# Varying a nanobody against a bacterial response regulator

The target is a response regulator from a bacterial two-component signalling system. The binding site spans helices, a strand and neighbouring loops, mixing hydrophobic side chains with charged ones.

Target sequence: MATILIADDSATSRKAISSVLEPLGHRILHADDGRDAWDKIQSLKPDLVILDILMPQMGGFEISRQMKNTASLAHIGIIILTSLKEQTNKYWGLRQGADFYLTKPAHPKELLSCVSTLLETVK

Starting nanobody: QLQLVESGGGLVQAGGSMRLSCAASGFSFIGSVGWHRQAPGKQRELVAKITGDSTYHDDSVKGRFTISRDNTKNTVYLQMNSLKVEDTAVYYCAALPLLSYEAKAYWGQGTQVTVSS

Predicted structure:
């Protein structure tokens, strides 16, 4: 069992992502803005985070960069899942340390595959 | 097709040094790459990870092990210094695709590292 944090300011998005992940039987945590996400990442140290880019307080790119610049957090898996579809955002997200970049809406099989693959490699 | 080949393992005295290599073939770039180890009777554990320009080292090896990447050789290294008997394990590299249509980890076959007292 692993701990997965879903950080997105849309309650609808968080519910949709949680429903896709439910069959895996992991502990799911929510954050509704970037500061909430950053605080929970530091205090709860999840195994994996799923980050939206456009969030109040602290954006997903900044969170990804800060996680990779913090030694105790640099191992945590990062999936960006966002409505930003342009390839330049995709390449930038990956350079900021994200392991996967997905666009909304998430295809359930693709999201499940990314989560399972990352959890294999982050502990 | 992508293959990962570890090399550089072997027998070394405690306090010694060793460098592991993980070379990719079948493509010209490596995304997120980690070194894992599995000691007898234990679960496999992440030792070090490199993602883009960022590195991670587990607390048990911090200050002693250094992960690095040479993109011109399509190779990732694990420099291991001040080796301890507790570092004895099979070491595996694992790579995630940089941009993937398929979310799949690629694992090497492993290289044995044995540290004698």

All structures and binding effects here are computed rather than measured, and may be mistaken. Each mutant is made from the incumbent, the best design so far, and compared with it. Numbering is sequential along each chain, and residues belong to the nanobody unless marked as the target's.

## 1. L96P and A103G

In CDR3, Leu96 rests against target Asp99 and Leu118. Ala103 sits on target Phe100, Ser113 and Cys114, while its backbone hydrogen-bonds to target Ser113 and Thr117.

My read on this pair is a probable loss in predicted affinity. The mutant has no reliable placement, perhaps because proline constrains the loop while glycine removes a packing methyl group. The starting design stays.

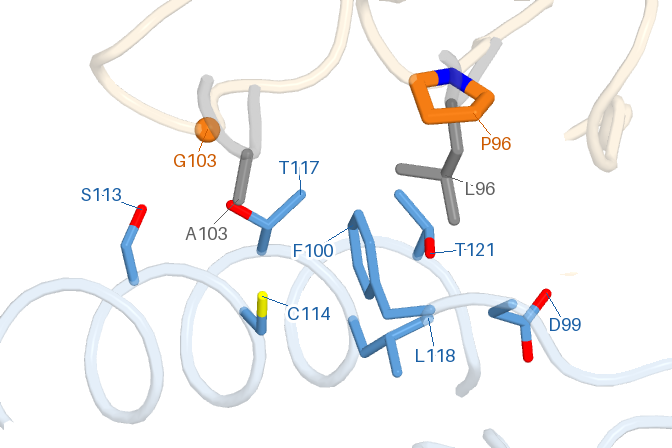
L96P and A103G overlaid on the earlier pose near target Asp99, Phe100 and Cys114, with old side chains gray, new ones orange and target residues blue. Dashes in these pictures mark polar contacts in a single prediction; the description keeps to bonds found in a majority of the models.

## 2. S54Q, A103I and K104V

Ser54 in CDR2 touches target Lys68, Ala103 lies against target Phe100 and Cys114, and Lys104 grazes target Thr117.

This mutant is a predicted regression from the incumbent. Its binding position is uncertain. Isoleucine may crowd the space alanine occupies, though the other swaps could also be responsible.

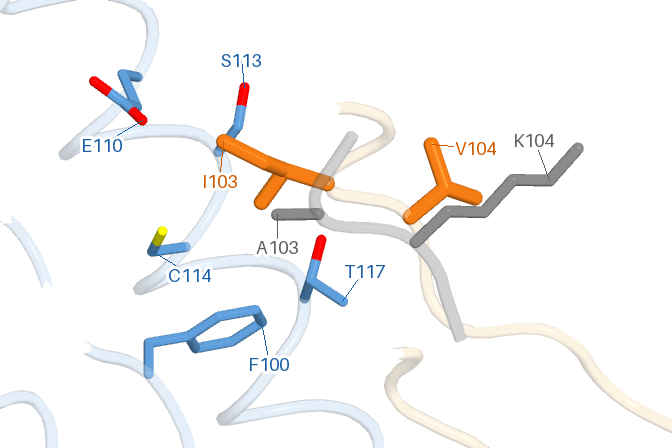
A103I and K104V near target Phe100, Cys114 and Thr117.

## 3. L96R and P97N

Leu96 contacts target Asp99 and Leu118, while its CDR3 neighbour Pro97 only brushes that aspartate.

Compared with the incumbent, these swaps are predicted to reduce affinity. Arginine could in principle pair with the aspartate, but no dependable pose supports that. Losing leucine's hydrophobic packing is one plausible cost.

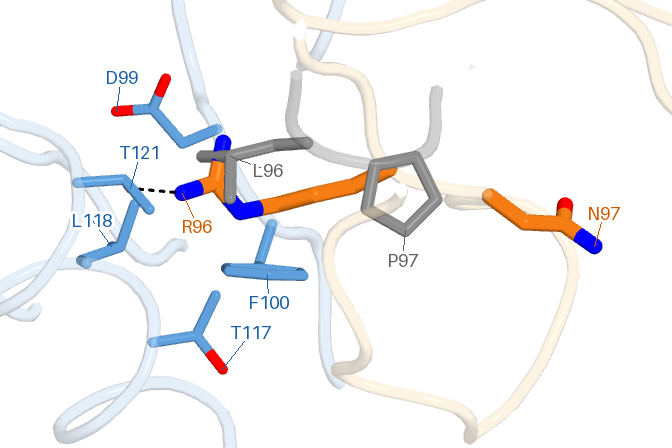
L96R and P97N near target Asp99, Phe100 and Leu118.

## 4. S32Q and T55S

Ser32 in CDR1 hydrogen-bonds to target Asp99, and Thr55 in CDR2 just reaches target Ala74.

From what the model says, the pair likely diminishes binding. The new contacts are unclear. Glutamine can donate a hydrogen bond too, but may be too long for the gap serine bridges.

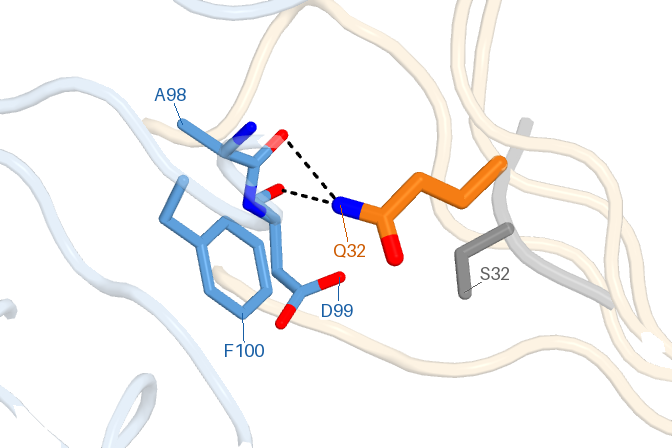
S32Q near target Ala98, Asp99 and Phe100.

## 5. G52W and Y101G

Neither Gly52 in CDR2 nor Tyr101 in CDR3 makes a consistent contact with the target.

I read this as a probable gain in predicted affinity, and the mutant becomes the incumbent. Trp52 lies against target Tyr91 and Arg95, Gly101 makes no lasting contact, and Leu96 loosens from target Asp99. Tryptophan's broad ring suits both an aromatic neighbour and arginine's flat charged group. That may explain the gain, although Y101G could contribute.

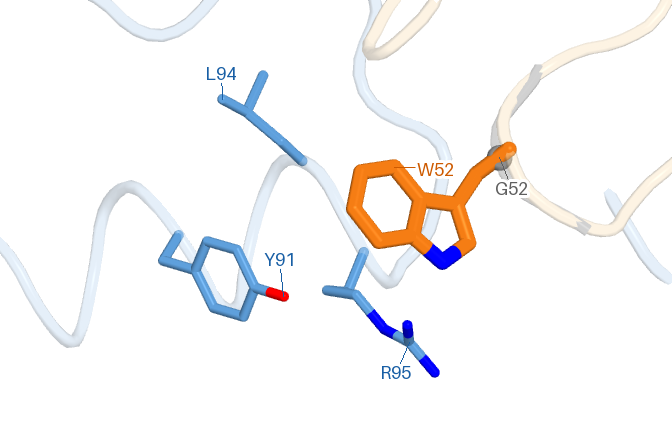
G52W near target Tyr91, Leu94 and Arg95.

## 6. S32R, K104H and A105D

Ser32 bonds to target Asp99. In CDR3, Lys104 and Ala105 both skim target Thr117, and Ala105 also brushes target Glu120 and Thr121.

The prediction is a large step back from the incumbent, with no convincing pose. Arginine may be too bulky at position 32, and Asp105 may be repelled by target Glu120.

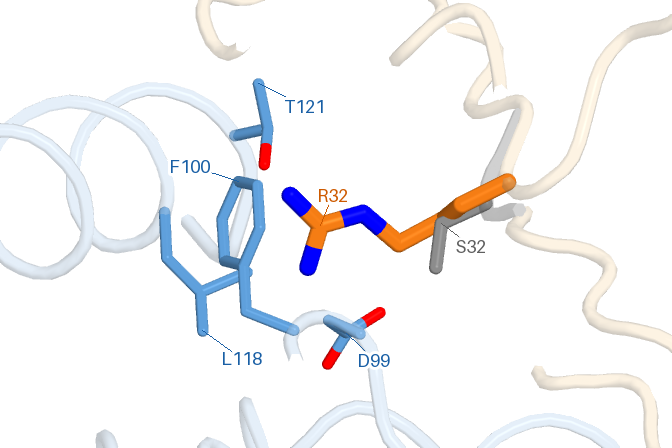
S32R overlaid on the earlier pose near target Asp99, Phe100 and Leu118.

## 7. S32Y, D53E and L96Y

Ser32 holds its bond to target Asp99. Asp53 in CDR2 grazes target Arg95, and Leu96 lightly touches target Asp99, Thr117, Leu118 and Thr121.

These swaps are predicted to lower affinity. The nanobody shifts, bringing Tyr32 against target Asp99, Phe100, Thr117 and Leu118. Tyr96 meets target Leu94 and Phe100 and bonds to the backbone of target Tyr101, while Glu53 has no steady partner. Framework His36 and Arg44 gain polar contacts with target Glu120, but Leu46 loses its backbone bond to target Lys123. The two rings may make their contacts by displacing a better arrangement.

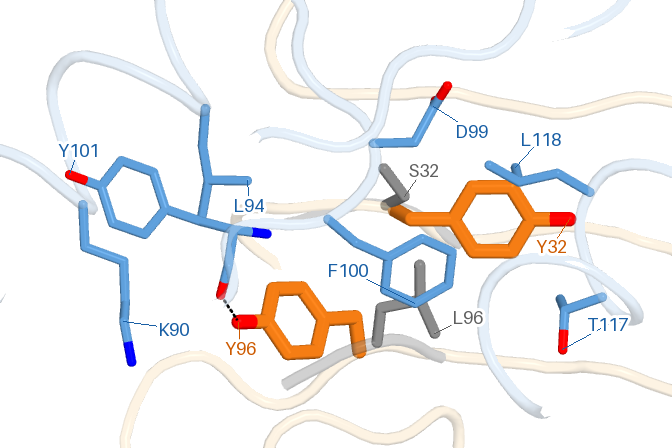
S32Y and L96Y near target Leu94, Asp99 and Phe100, with the old binder laid onto the new pose.

## 8. W52G, P97L and L99Y

Trp52 leans on target Tyr91 and Arg95. Pro97 and Leu99, both in CDR3, have no stable target contacts.

The model suggests this combination likely enhances binding, making it the incumbent. The new residues touch little: Gly52 grazes target Leu94 and Arg95, Leu97 brushes target Phe100, and Tyr99 has no regular partner.

Elsewhere, Leu96 settles against target Leu118, Leu98 meets target Cys114, and Asp53 bonds backbone to backbone with target Arg95, while some framework packing is lost. Removing proline may let CDR3 seat its leucines better, though no swap is tested alone.

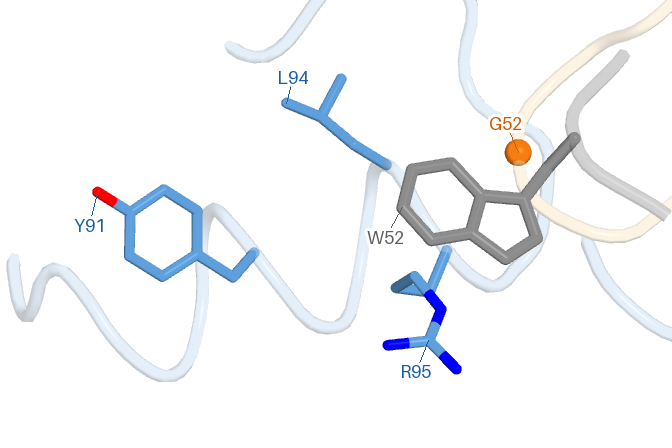
W52G near target Tyr91, Leu94 and Arg95.

## 9. S32T and G52W

Ser32 hydrogen-bonds to target Asp99, and Gly52 makes only glancing contact with target Leu94 and Arg95.

My read is a probable gain in computed affinity, and both swaps carry forward. Thr32 keeps the bond, and Trp52 rests on target Arg95 as Asp53 loses its backbone bond there. Lys49 trades its salt bridge with target Asp99 for packing against target His75 and a bond to its backbone. Tryptophan again accompanies an improvement, which suggests its packing helps, but threonine may share the credit.

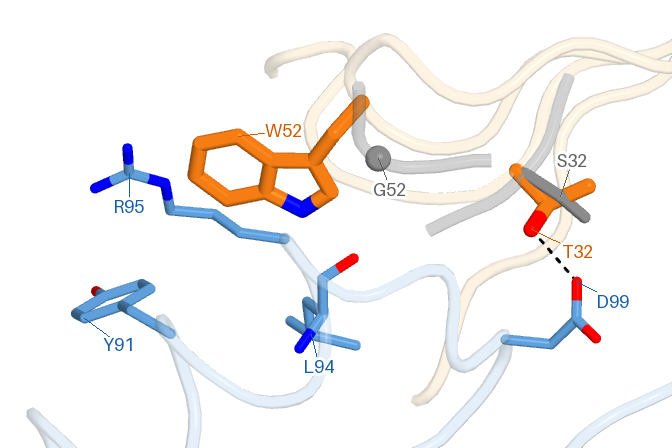
S32T and G52W near target Tyr91, Arg95 and Asp99.

## 10. L98R and A103F

Leu98 in CDR3 nestles against target Phe100, Glu110 and Cys114, next to where Ala103 meets target Phe100, Ser113 and Cys114.

This pair is a major predicted regression. Arg98 forms a salt bridge with target Glu110 but gives up leucine's packing. Phe103 keeps the backbone bonds and also reaches target Leu102 and Glu110. The added contacts may not repay the cost of putting charge and bulk on a closely fitted hydrophobic patch.

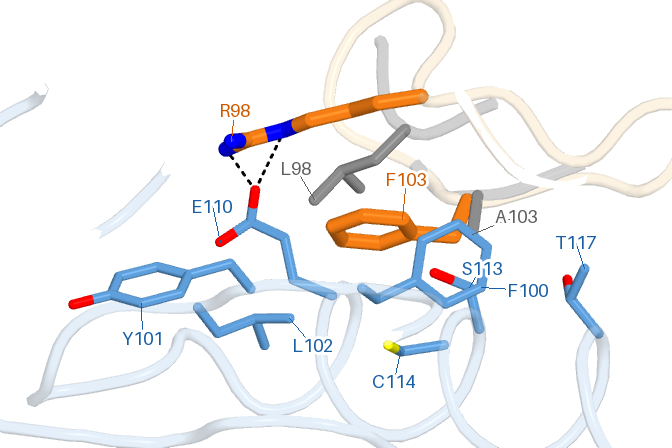
L98R and A103F near target Phe100, Glu110 and Cys114.

## 11. T32A and L98F

Thr32 bonds to target Asp99, while Leu98 covers target Phe100, Glu110 and Cys114.

Against the incumbent, this mutant is predicted to reduce affinity sharply. Ala32 cannot make the side-chain bond, although Lys49 regains its salt bridge to that aspartate. Phe98 keeps leucine's partners and adds target Leu102. The missing hydroxyl is a plausible cause, and the rigid ring may also fit less well.

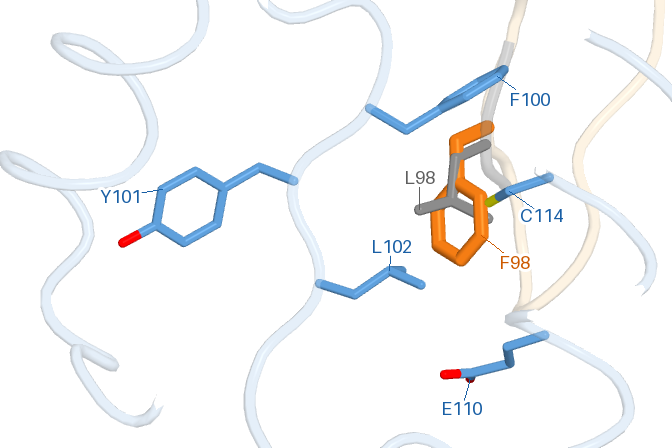
L98F near target Phe100, Leu102 and Cys114.

## 12. Y56N and L97P

Tyr56 in CDR2 lies across target Ala74 and His75, and Leu97 lightly touches target Phe100.

According to the model, these swaps likely weaken binding greatly. No trustworthy pose emerges. Asparagine offers much less packing surface than tyrosine, and proline may undo the CDR3 arrangement seen in mutant 8.

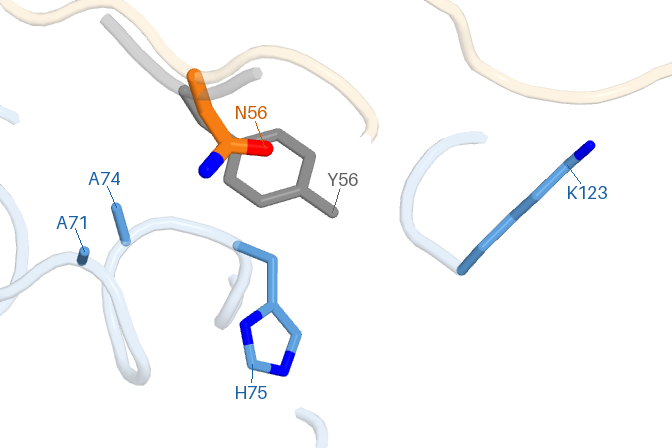
Y56N near target Ala71, Ala74 and His75.

## 13. K49Y, S54W and L97V

Lys49 in CDR2 touches target His75 and bonds to its backbone, despite the like charge of nearby target Lys68. Ser54 contacts that same target lysine, and Leu97 grazes target Phe100.

I read this as a large loss in predicted affinity. The mutant cannot be placed with confidence. Removing Lys49 should ease repulsion, but two large rings may overcrowd this part of CDR2.

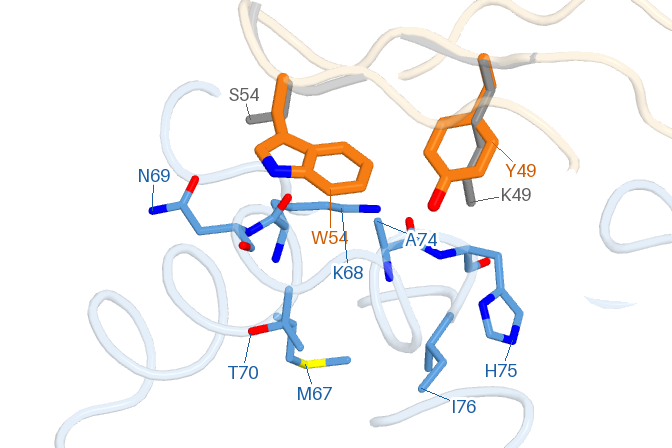
K49Y and S54W overlaid on the earlier pose near target Lys68, Ala74 and His75.

## 14. T32N, Y56Q and L96I

Thr32 bonds to target Asp99, Tyr56 covers target Ala74 and His75, and Leu96 now sits against target Phe100 and Thr121.

The computed result falls far below the incumbent. Yet all three replacements keep those partners, and Ile96 adds target Thr117. Elsewhere, Leu46 loses its packing with target Lys123, and Lys49 switches from target His75 to target Asp99. These contacts do not readily explain so large a drop.

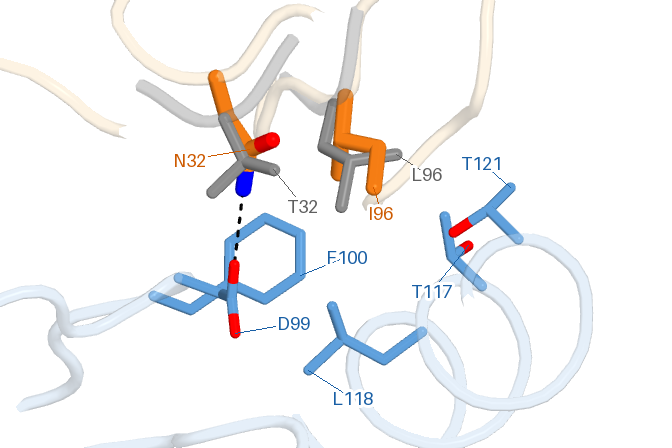
T32N and L96I near target Asp99, Phe100 and Thr121.

## 15. W52G, L97A and A103G

Trp52 rests on target Arg95, Leu97 brushes target Phe100, and Ala103 fits against target Phe100, Ser113 and Cys114.

Trimming all three is predicted to cut affinity steeply. Gly52 and Ala97 make only faint contacts, while Gly103 retains the backbone bonds but loses the packing. Less buried surface and more flexible loops are likely costs.

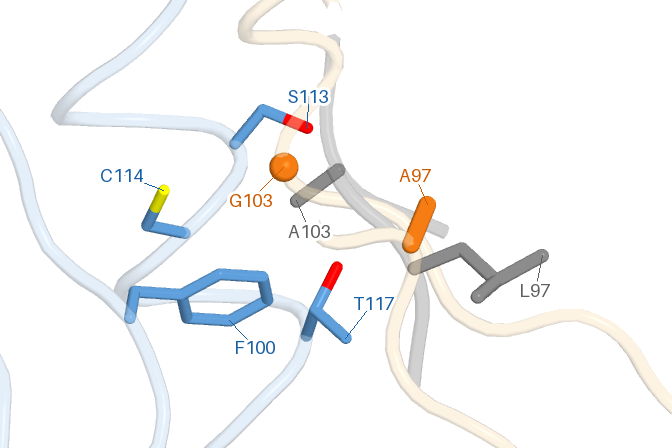
L97A and A103G near target Phe100, Ser113 and Cys114.

## 16. K49S and A103Q

Lys49 bonds to the backbone of target His75. Ala103 tucks against target Phe100, with its backbone bonded to target Ser113 and Thr117.

The model indicates that this pair likely diminishes binding severely. The nanobody adopts a different pose, with Ser49 grazing target Leu84 and Gln103 touching target Phe100 and Tyr101, bonding to the latter's backbone. Glutamine may not fit alanine's space, and losing lysine may further loosen the earlier pose.

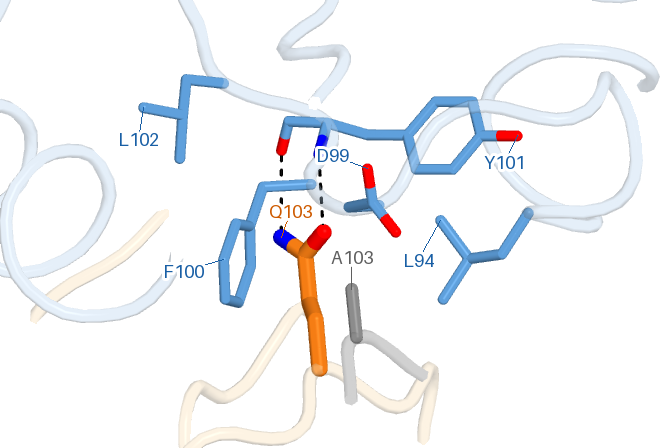
A103Q near target Phe100 and Tyr101, with the old binder laid onto the new pose.

## 17. S54E and L98Y

Ser54 touches target Lys68, and Leu98 contacts target Phe100, Glu110 and Cys114.

My read is a large loss in predicted affinity, so the incumbent stays. Glu54 still touches target Lys68 but forms no salt bridge. Tyr98 trades target Glu110 for target Leu102. Partly burying an unpaired charge may be costly, and, as in mutant 11, a ring may suit position 98 poorly.

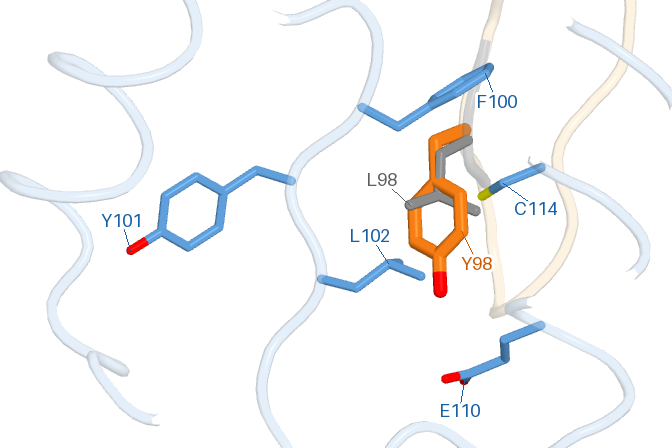
L98Y near target Phe100, Leu102 and Cys114.

## What the predictions favor

The best design is mutant 9, predicted to bind far better than the start. It differs from the start by S32T, G52W, P97L, L99Y and Y101G, and its interface is modelled with confidence.

Final nanobody: QLQLVESGGGLVQAGGSMRLSCAASGFSFIGTVGWHRQAPGKQRELVAKITWDSTYHDDSVKGRFTISRDNTKNTVYLQMNSLKVEDTAVYYCAALLLYSGEAKAYWGQGTQVTVSS

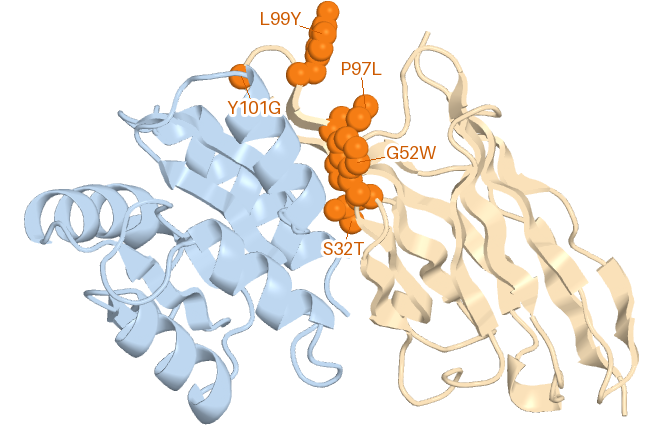
The final complex, with the target pale blue, the binder pale orange and side chains that differ from the start as orange spheres.

Every mutant combines swaps, so preferences at single positions are inferences. In CDR3, the predictions favor aliphatic side chains around target Phe100 and the adjoining helix: leucines at 96 and 98, and a small alanine at 103, whose backbone bonds to target Ser113 and Thr117. Leu97 may help by shaping the loop, while contacts reveal no clear role for Tyr99 or Gly101.

In CDR1, they favor a short hydroxyl side chain at 32, facing target Asp99. In CDR2, they favor aromatic surfaces, with Trp52 on target Arg95 and Tyr56 on target Ala74 and His75. Supporting contacts run from Lys49 to target His75, Thr51 to target Gly97 and a small Ser54 to target Lys68. Framework His36 and Leu46 hold the target's C-terminal end.

The predictions argue against enlarging position 32 beyond threonine or removing its hydroxyl, placing charges or rings at 96 and 98, dropping the ring at 56, and either growing or shrinking Ala103. Extra contacts often accompany worse results here, so the favored binder is one whose side chains fit without disturbing the pose.